# Side-chain swaps in an antibody Fv against a MerR HTH family regulatory protein

The target was a MerR HTH family regulatory protein from Actinomycetes.

Target sequence: MKQRTRGRTVPTELAALAAGVSAATIRKWASRGRLTRYGSRNKAEYSLDELREILRENAARIAV

Starting Fv, numbered sequentially along each chain: VH: QVQLQQSGPRLVRPSQTLSLTCAISGDSVSTIGRAWSWIRQSPSRGLEWLGRTVYVEEWLNDYAVSVKSRITVNPDTSRNQFTLQLNSVTPEDTALYYCARGLVKGGISVPGAFEYWGQGTLVTVSS VL: QSALTQPASVSGSPGQSITISCTGTSSNIGGNDYVNWYQQHPDKAPKVLLYEVSKRPSGVSSRFSGSKSGNTASLTISGLQAEDQADYHCSSRVSLGGTVFGGGTKLTVL

A model of the two together, with the target as the first chain:
Amino acid sequence: MKQRTRGRTVPTELAALAAGVSAATIRKWASRGRLTRYGSRNKAEYSLDELREILRENAARIAV
Amino acid sequence: QVQLQQSGPRLVRPSQTLSLTCAISGDSVSTIGRAWSWIRQSPSRGLEWLGRTVYVEEWLNDYAVSVKSRITVNPDTSRNQFTLQLNSVTPEDTALYYCARGLVKGGISVPGAFEYWGQGTLVTVSS
Amino acid sequence: QSALTQPASVSGSPGQSITISCTGTSSNIGGNDYVNWYQQHPDKAPKVLLYEVSKRPSGVSSRFSGSKSGNTASLTISGLQAEDQADYHCSSRVSLGGTVFGGGTKLTVL
Repeated sequence: MKQRTRGRTVPTELAALAAGVSAATIRKWASRGRLTRYGSRNKAEYSLDELREILRENAARIAV
Repeated sequence: QVQLQQSGPRLVRPSQTLSLTCAISGDSVSTIGRAWSWIRQSPSRGLEWLGRTVYVEEWLNDYAVSVKSRITVNPDTSRNQFTLQLNSVTPEDTALYYCARGLVKGGISVPGAFEYWGQGTLVTVSS
Repeated sequence: QSALTQPASVSGSPGQSITISCTGTSSNIGGNDYVNWYQQHPDKAPKVLLYEVSKRPSGVSSRFSGSKSGNTASLTISGLQAEDQADYHCSSRVSLGGTVFGGGTKLTVL
């Protein structure tokens, strides 16, 4: 199975910047299953593809 | 040294689109993790962050809820600049507009800490 | 109304210390450490004094210090000087995204 479906991952602080939220919010999304946590025990990384999905969902809610 | 130079019209009529440009020197708009923001200031509302663009493997935008339906922030890598478009303006949009780059720590802009600012453009929305 | 509450004005004499408060909610100041302070002189853009509650960028005097407790952040200016007369703004990230500012505080040095 190819790993390309996982997409690129970024550290917590860059994920927070990309999504426009706090690092605490990124961790909350991960704990609630909205984001998949990758990387080692001490170096969390998150998928940009998953972050884009969350941003799109949030934009759709606001537009309604 | 990073410098931000703004340009754009100072008078816009109601219902029109306000467009401002921020030219960057001493940095690149496409540097990964650099957040490029628009902020405005008025006597009645003080400072308001409007939105930003950032390059993280692709261009990603974030906008304040109050303007999200009307705002677009666009990068222009060929001219090393970024623009603000605010549609359907009203007199409530009269303000001093600034572009800004976030303060950088570890190669990444710190959220909400704006280190470099343009000179400001006072935009009046009036008939 | 501004999302963060600051006193409209404060005053002090040269050499004194003053503190400016910035109060929000658990959704902003209480929920993260992306809390910042700015100084703004007339007809000038804001200048960042502190970021992440208490950190000073290079070139900012150690006379400026910051802290927070609960939903309230504080900027303290020690050894007041005439040049400190300016407007001071706080800002904070919001946990669901974005940045909000306080209404600003006018500091007068008497």

All structures and outcomes below are computed predictions, plausible but not checked by experiment.

## Step 1. VL Arg93Ser

Swapping Arg93 for serine in CDR-L3 left predicted binding about level with the starting design, which served as the first reference. Neither version could be placed reliably on the target, so replacing the long cationic side chain with a small polar one was not enough to define an interface.

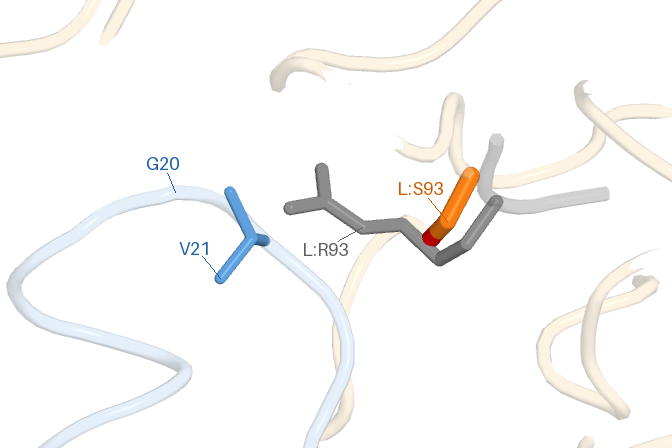
VL Arg93Ser near target Gly20 and Val21, with the old side chain gray, the new one orange and target residues blue. Only one of the repeated predictions is pictured each time, with dashes for its possible hydrogen bonds; the discussion ignores those that don't recur across predictions.

## Step 2. VH Arg52Met and Glu58Tyr

The CDR-H2 pair Arg52Met and Glu58Tyr underperformed in silico and was dropped. Both swaps removed a charge, but with the binding geometry uncertain before and after, no contact could explain the decline.

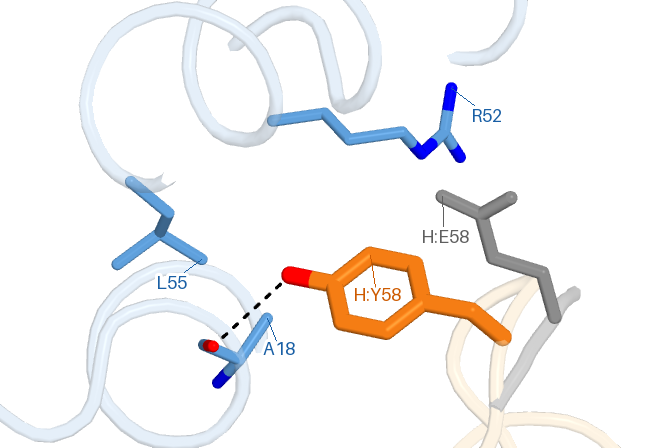
VH Glu58Tyr with target Ala18, Arg52 and Leu55.

## Step 3. VH Val56Ile and Ile108Val

Val56Ile in CDR-H2 and Ile108Val in CDR-H3 together made little difference to predicted binding. The variant did settle on the target: VH Ile56 lay against target Val10, Leu14, Leu17, Ala18 and Leu48, and VH Val108 against Leu14 and Leu17. Aliphatic side chains suit such a hydrophobic patch, yet these contacts brought no advantage, and the reference stood.

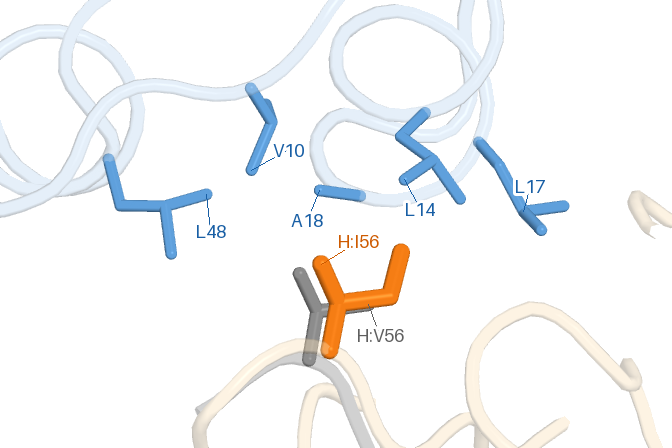
VH Val56Ile among target Val10, Leu14, Leu17, Ala18 and Leu48.

## Step 4. VH Gly33Ala and Arg52His

With Gly33Ala in CDR-H1 and Arg52His in CDR-H2, the Fv was predicted to bind worse, and neither swap was kept. There was no dependable complex to interpret. As in step 2, a decline accompanied the loss of VH Arg52, suggesting that the arginine mattered, although neither step isolated it.

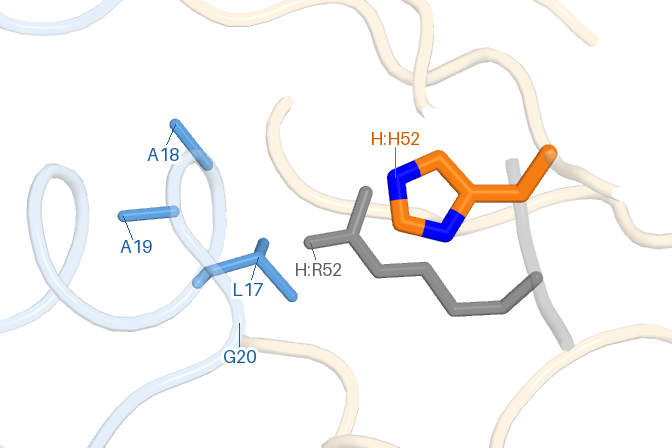
VH Arg52His beside target Leu17, Ala18, Ala19 and Gly20.

## Step 5. VH Glu58Leu

Glu58Leu in CDR-H2 performed much like the reference in silico and was not retained. The leucine only grazed target Arg52, so it probably buried little of its hydrophobic surface.

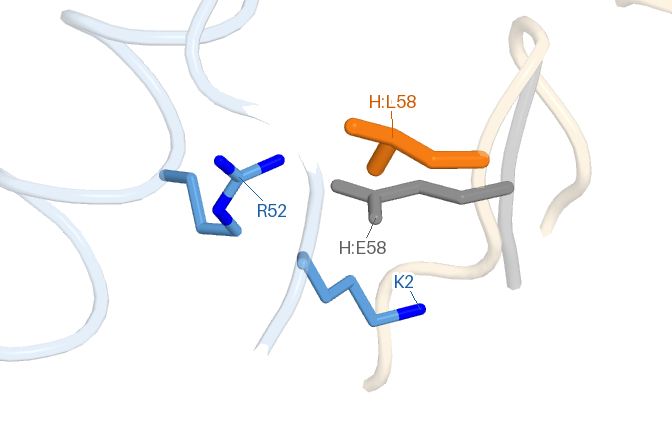
VH Glu58Leu with target Lys2 and Arg52.

## Step 6. VH Gly33Arg

Gly33Arg in CDR-H1 was predicted to impair binding, leaving the starting design as the reference. A large charged residue may have been hard to accommodate in place of glycine, but neither model gave reliable contacts to support that reading.

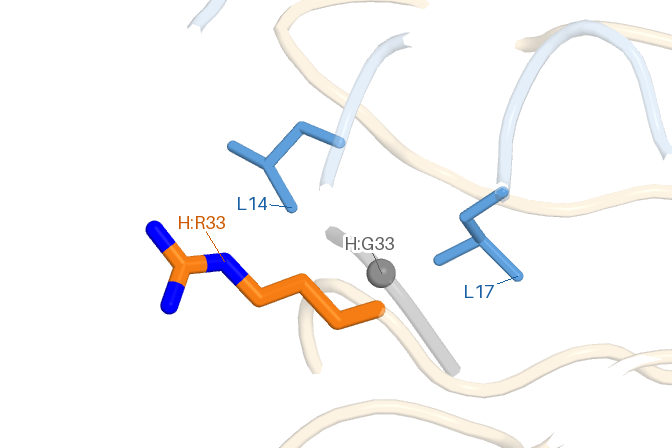
VH Gly33Arg near target Leu14 and Leu17.

## Step 7. VL Arg93Phe

Arg93Phe in CDR-L3 made predicted binding far stronger, and the variant became the reference. Whereas the arginine version had no well-defined position on the target, VL Phe93 rested on the target loop formed by Gly20, Val21 and Ser22. A flat, nonpolar ring is well suited to covering a valine and the exposed backbone around a glycine. Since serine had not helped, the gain probably came from adding the ring more than from removing the charge.

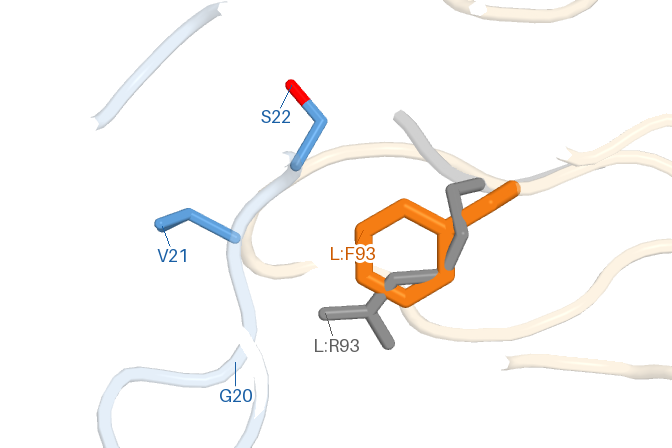
VL Arg93Phe with target Gly20, Val21 and Ser22.

## Step 8. VH Glu58Asp and VL Ser95Asp

Combining Glu58Asp in CDR-H2 with Ser95Asp in CDR-L3 was predicted to improve binding, and both were carried forward. The shorter VH Asp58 lost the glutamate's packing and salt bridge with target Arg52, which paired with VH Glu57 instead.

VL Asp95 preserved the serine's contact with target Val21 and its hydrogen bonds to Thr25 and the Ser22 backbone. It gave up the bond to the Ser22 side chain but added packing against Thr25. A carboxylate is a good acceptor for backbone amides and hydroxyls, which may have helped, although neither swap was tested alone.

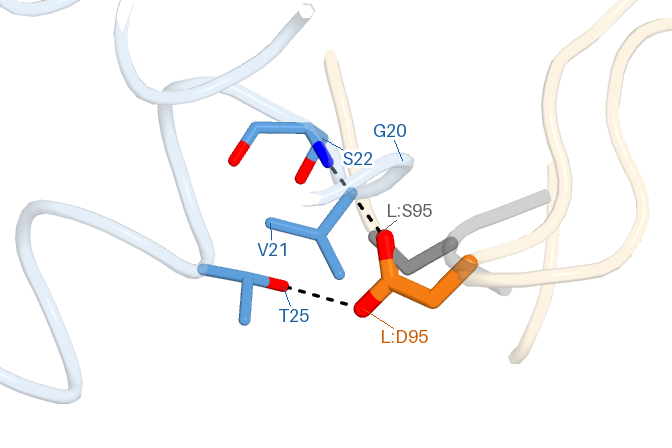
VL Ser95Asp beside target Gly20, Val21, Ser22 and Thr25.

## Step 9. VL Asn32Lys and Phe93Met

The variant carrying Asn32Lys in CDR-L1 and Phe93Met in CDR-L3 was inferior by the score and was set aside. VL Lys32 touched target Ser22 as the asparagine had, while VL Met93 reached Val21 and Ser22 but no longer Gly20. A flexible chain may have covered this loop less well than a ring, though the added positive charge could also have contributed.

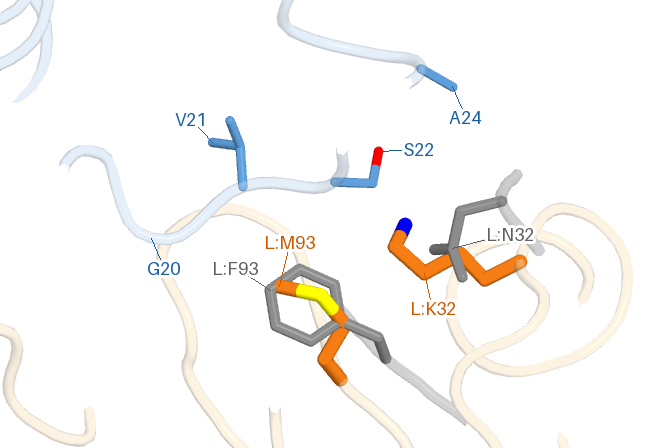
VL Phe93Met and Asn32Lys with target Gly20, Val21, Ser22 and Ala24.

## Step 10. VH Leu60Phe

Leu60Phe in CDR-H2 outperformed the reference in silico and replaced it. The leucine had met only target Ala18, whereas the phenylalanine also reached Leu48 and Arg52, all in helices. Target Arg52 gained a backbone hydrogen bond from VH Trp59 and lost its salt bridge to VH Glu57. VH Val56 shifted from target Leu48 to Val10, and VL Asn32 left Ser22. The larger ring plausibly filled the space against these helices more completely, outweighing the losses.

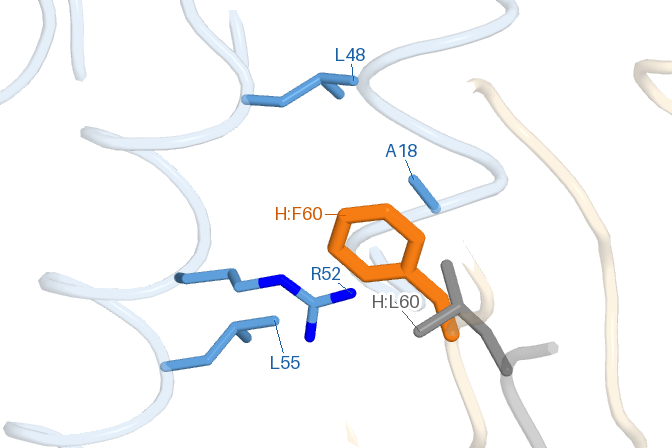
VH Leu60Phe among target Ala18, Leu48, Arg52 and Leu55.

## Step 11. VL Tyr34Ser and Phe93Tyr

After Tyr34Ser in CDR-L1 and Phe93Tyr in CDR-L3, predicted binding was essentially unchanged, and the reference stood. VL Ser34 lost the tyrosine's contact with target Ser22. VL Tyr93 also left Ser22, but stayed on Gly20 and Val21 and hydrogen-bonded to the Gly20 backbone. Either aromatic ring thus seemed acceptable, although a gain from one swap could have masked a loss from the other.

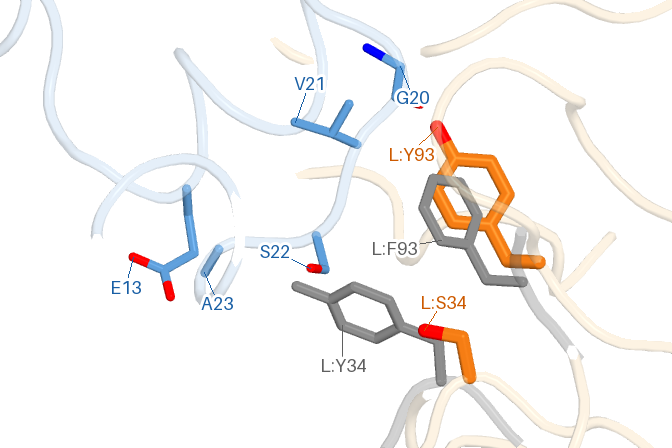
VL Phe93Tyr and Tyr34Ser with target Glu13, Gly20, Val21, Ser22 and Ala23.

## Step 12. VH Gly33Leu

Gly33Leu in CDR-H1 gave weaker predicted binding and was discarded. The leucine pressed against target Leu14 and Leu17, which the glycine had only brushed, and VH Val56 gained Leu17. However, VH Ile32 lost target Leu14, VH Val56 lost Val10, and VL Tyr34 lost Ser22. The alanine and arginine variants had also fared worse, the former with a second swap, so the loop may have needed glycine's small size or backbone freedom.

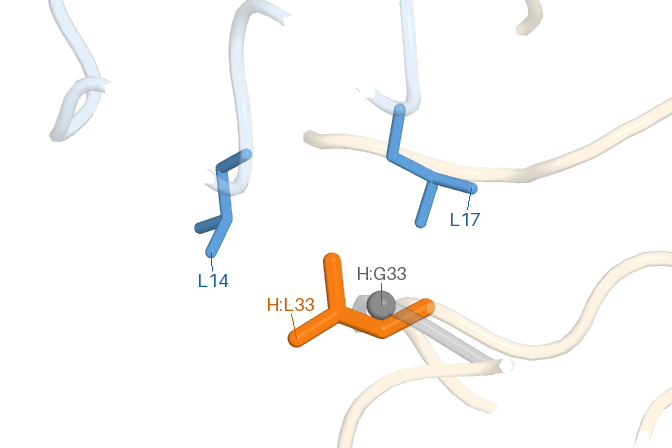
VH Gly33Leu beside target Leu14 and Leu17.

## Step 13. VH Ala35Leu

Ala35Leu in CDR-H1 was roughly neutral by the score and was not adopted. It turned a marginal contact with target Leu17 into steady packing, and VH Ile108 moved from Glu13 to Leu17. Meanwhile, packing lapsed between VH Glu57 and target Arg8, and between VL Tyr34 and target Ser22. The extra bulk appeared merely to redistribute contacts.

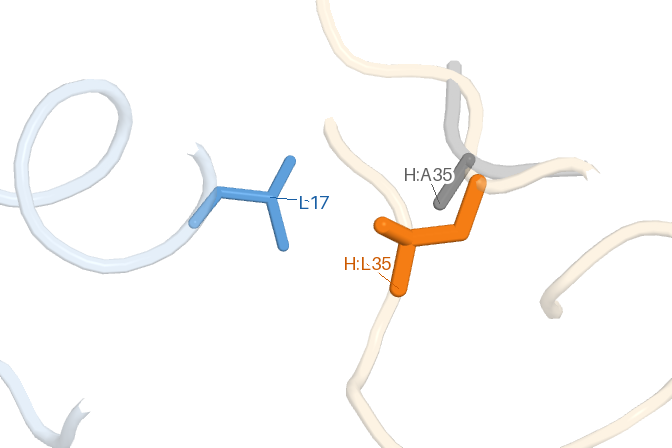
VH Ala35Leu next to target Leu17.

## Step 14. VL Asn32Ser

Asn32Ser in CDR-L1 was predicted neither to improve nor to impair binding, so the reference was retained. Neither side chain engaged the target consistently, as expected of a peripheral position. VL Asp95 stopped packing against target Thr25 at no evident cost.

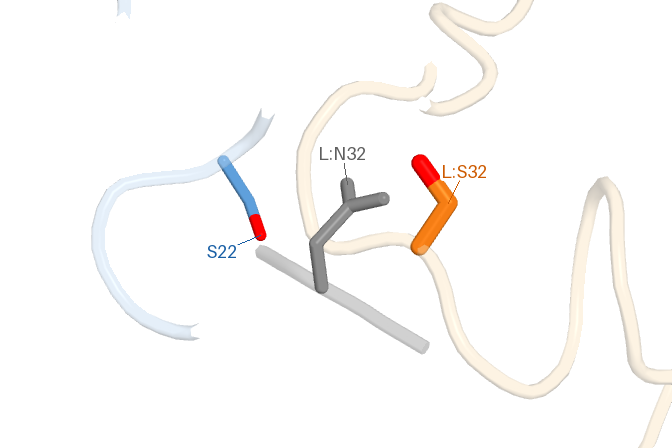
VL Asn32Ser near target Ser22.

## Step 15. VH Val56Tyr

With Val56Tyr in CDR-H2, the Fv was predicted to bind far worse, and the swap was rejected. The tyrosine kept the valine's contacts with target Val10 and Leu14 but exchanged Ala18 for Leu48. VH Ile32 came away from target Leu14, and the backbone hydrogen bond between VH Trp59 and target Arg52 disappeared. New packing of VH Arg52 on target Leu17 and a hydrogen bond from VL Tyr34 to the target Ala23 backbone did not compensate. Isoleucine had been tolerated in an earlier background, so the bulky, polar-tipped ring probably exceeded what this hydrophobic site could hold.

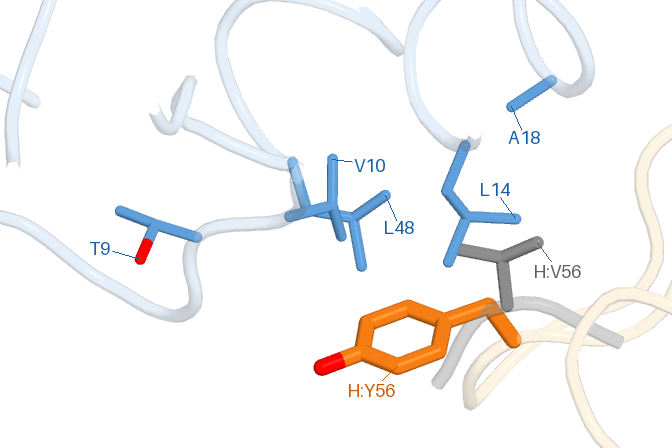
VH Val56Tyr among target Thr9, Val10, Leu14, Ala18 and Leu48.

## Step 16. VH Glu57Ser and Pro111Leu

Glu57Ser in CDR-H2 with Pro111Leu in CDR-H3 roughly matched the reference in silico and did not replace it. VH Ser57 stayed against target Arg8 but traded the salt bridge for a hydrogen bond and lost Leu48. VH Leu111 reached target Leu17, whereas the proline had made no lasting contact. Elsewhere in VH, Val56 gained target Leu48, Phe60 gained Leu55, and Ile108 lost Glu13. Added hydrophobic packing may have offset the missing charge pair.

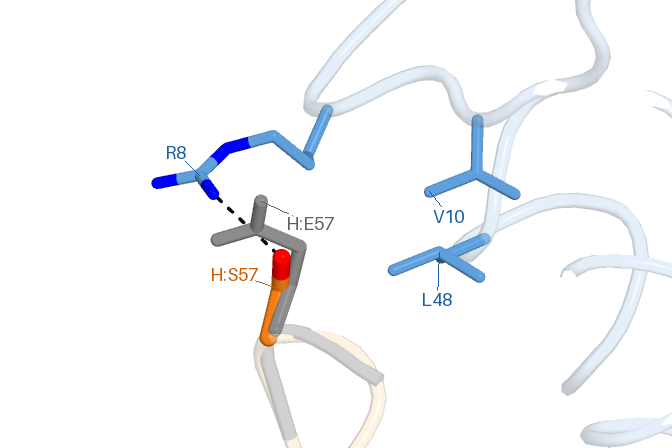
VH Glu57Ser with target Arg8, Val10 and Leu48.

## Final design

The best design was the reference from step 10, carrying VH Glu58Asp and Leu60Phe with VL Arg93Phe and Ser95Asp. It was predicted to bind far better than the starting Fv, through a confidently modelled interface.

Final sequence: VH: QVQLQQSGPRLVRPSQTLSLTCAISGDSVSTIGRAWSWIRQSPSRGLEWLGRTVYVEDWFNDYAVSVKSRITVNPDTSRNQFTLQLNSVTPEDTALYYCARGLVKGGISVPGAFEYWGQGTLVTVSS VL: QSALTQPASVSGSPGQSITISCTGTSSNIGGNDYVNWYQQHPDKAPKVLLYEVSKRPSGVSSRFSGSKSGNTASLTISGLQAEDQADYHCSSFVDLGGTVFGGGTKLTVL

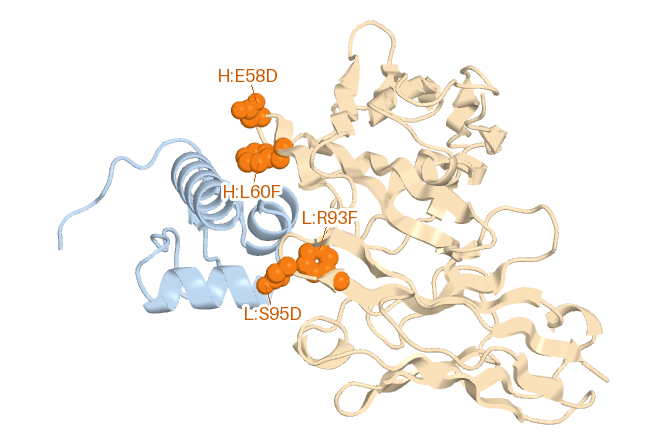
The final complex, with the target pale blue, the Fv pale orange and side chains that differ from the start as orange spheres.

## What the predictions favored

At the target's Gly20–Ser22 loop, the predictions favored an aromatic residue at VL 93, supported by a hydrogen-bond acceptor at VL 95 facing target Ser22 and Thr25. VL Leu96 added packing on target Val21 and a backbone hydrogen bond with Gly20.

On the mostly helical hydrophobic patch, they favored phenylalanine at VH 60 and a compact aliphatic residue at VH 56. VH Ile32 and Ile108 covered target Leu14, while VH Val54 met Leu17 and VH Arg52 hydrogen-bonded to its backbone. Acidic residues complemented the nearby arginines: in the final model, VH Glu57 formed a salt bridge with target Arg8, and VH Asp58, unengaged when introduced, formed one with target Arg52.

The predictions argued against replacing VH Gly33, placing tyrosine at VH 56, or using arginine or serine at VL 93. On weaker evidence from paired swaps, they also disfavored removing VH Arg52. Added bulk was worthwhile only at particular sites, and new contacts alone did not ensure stronger predicted binding.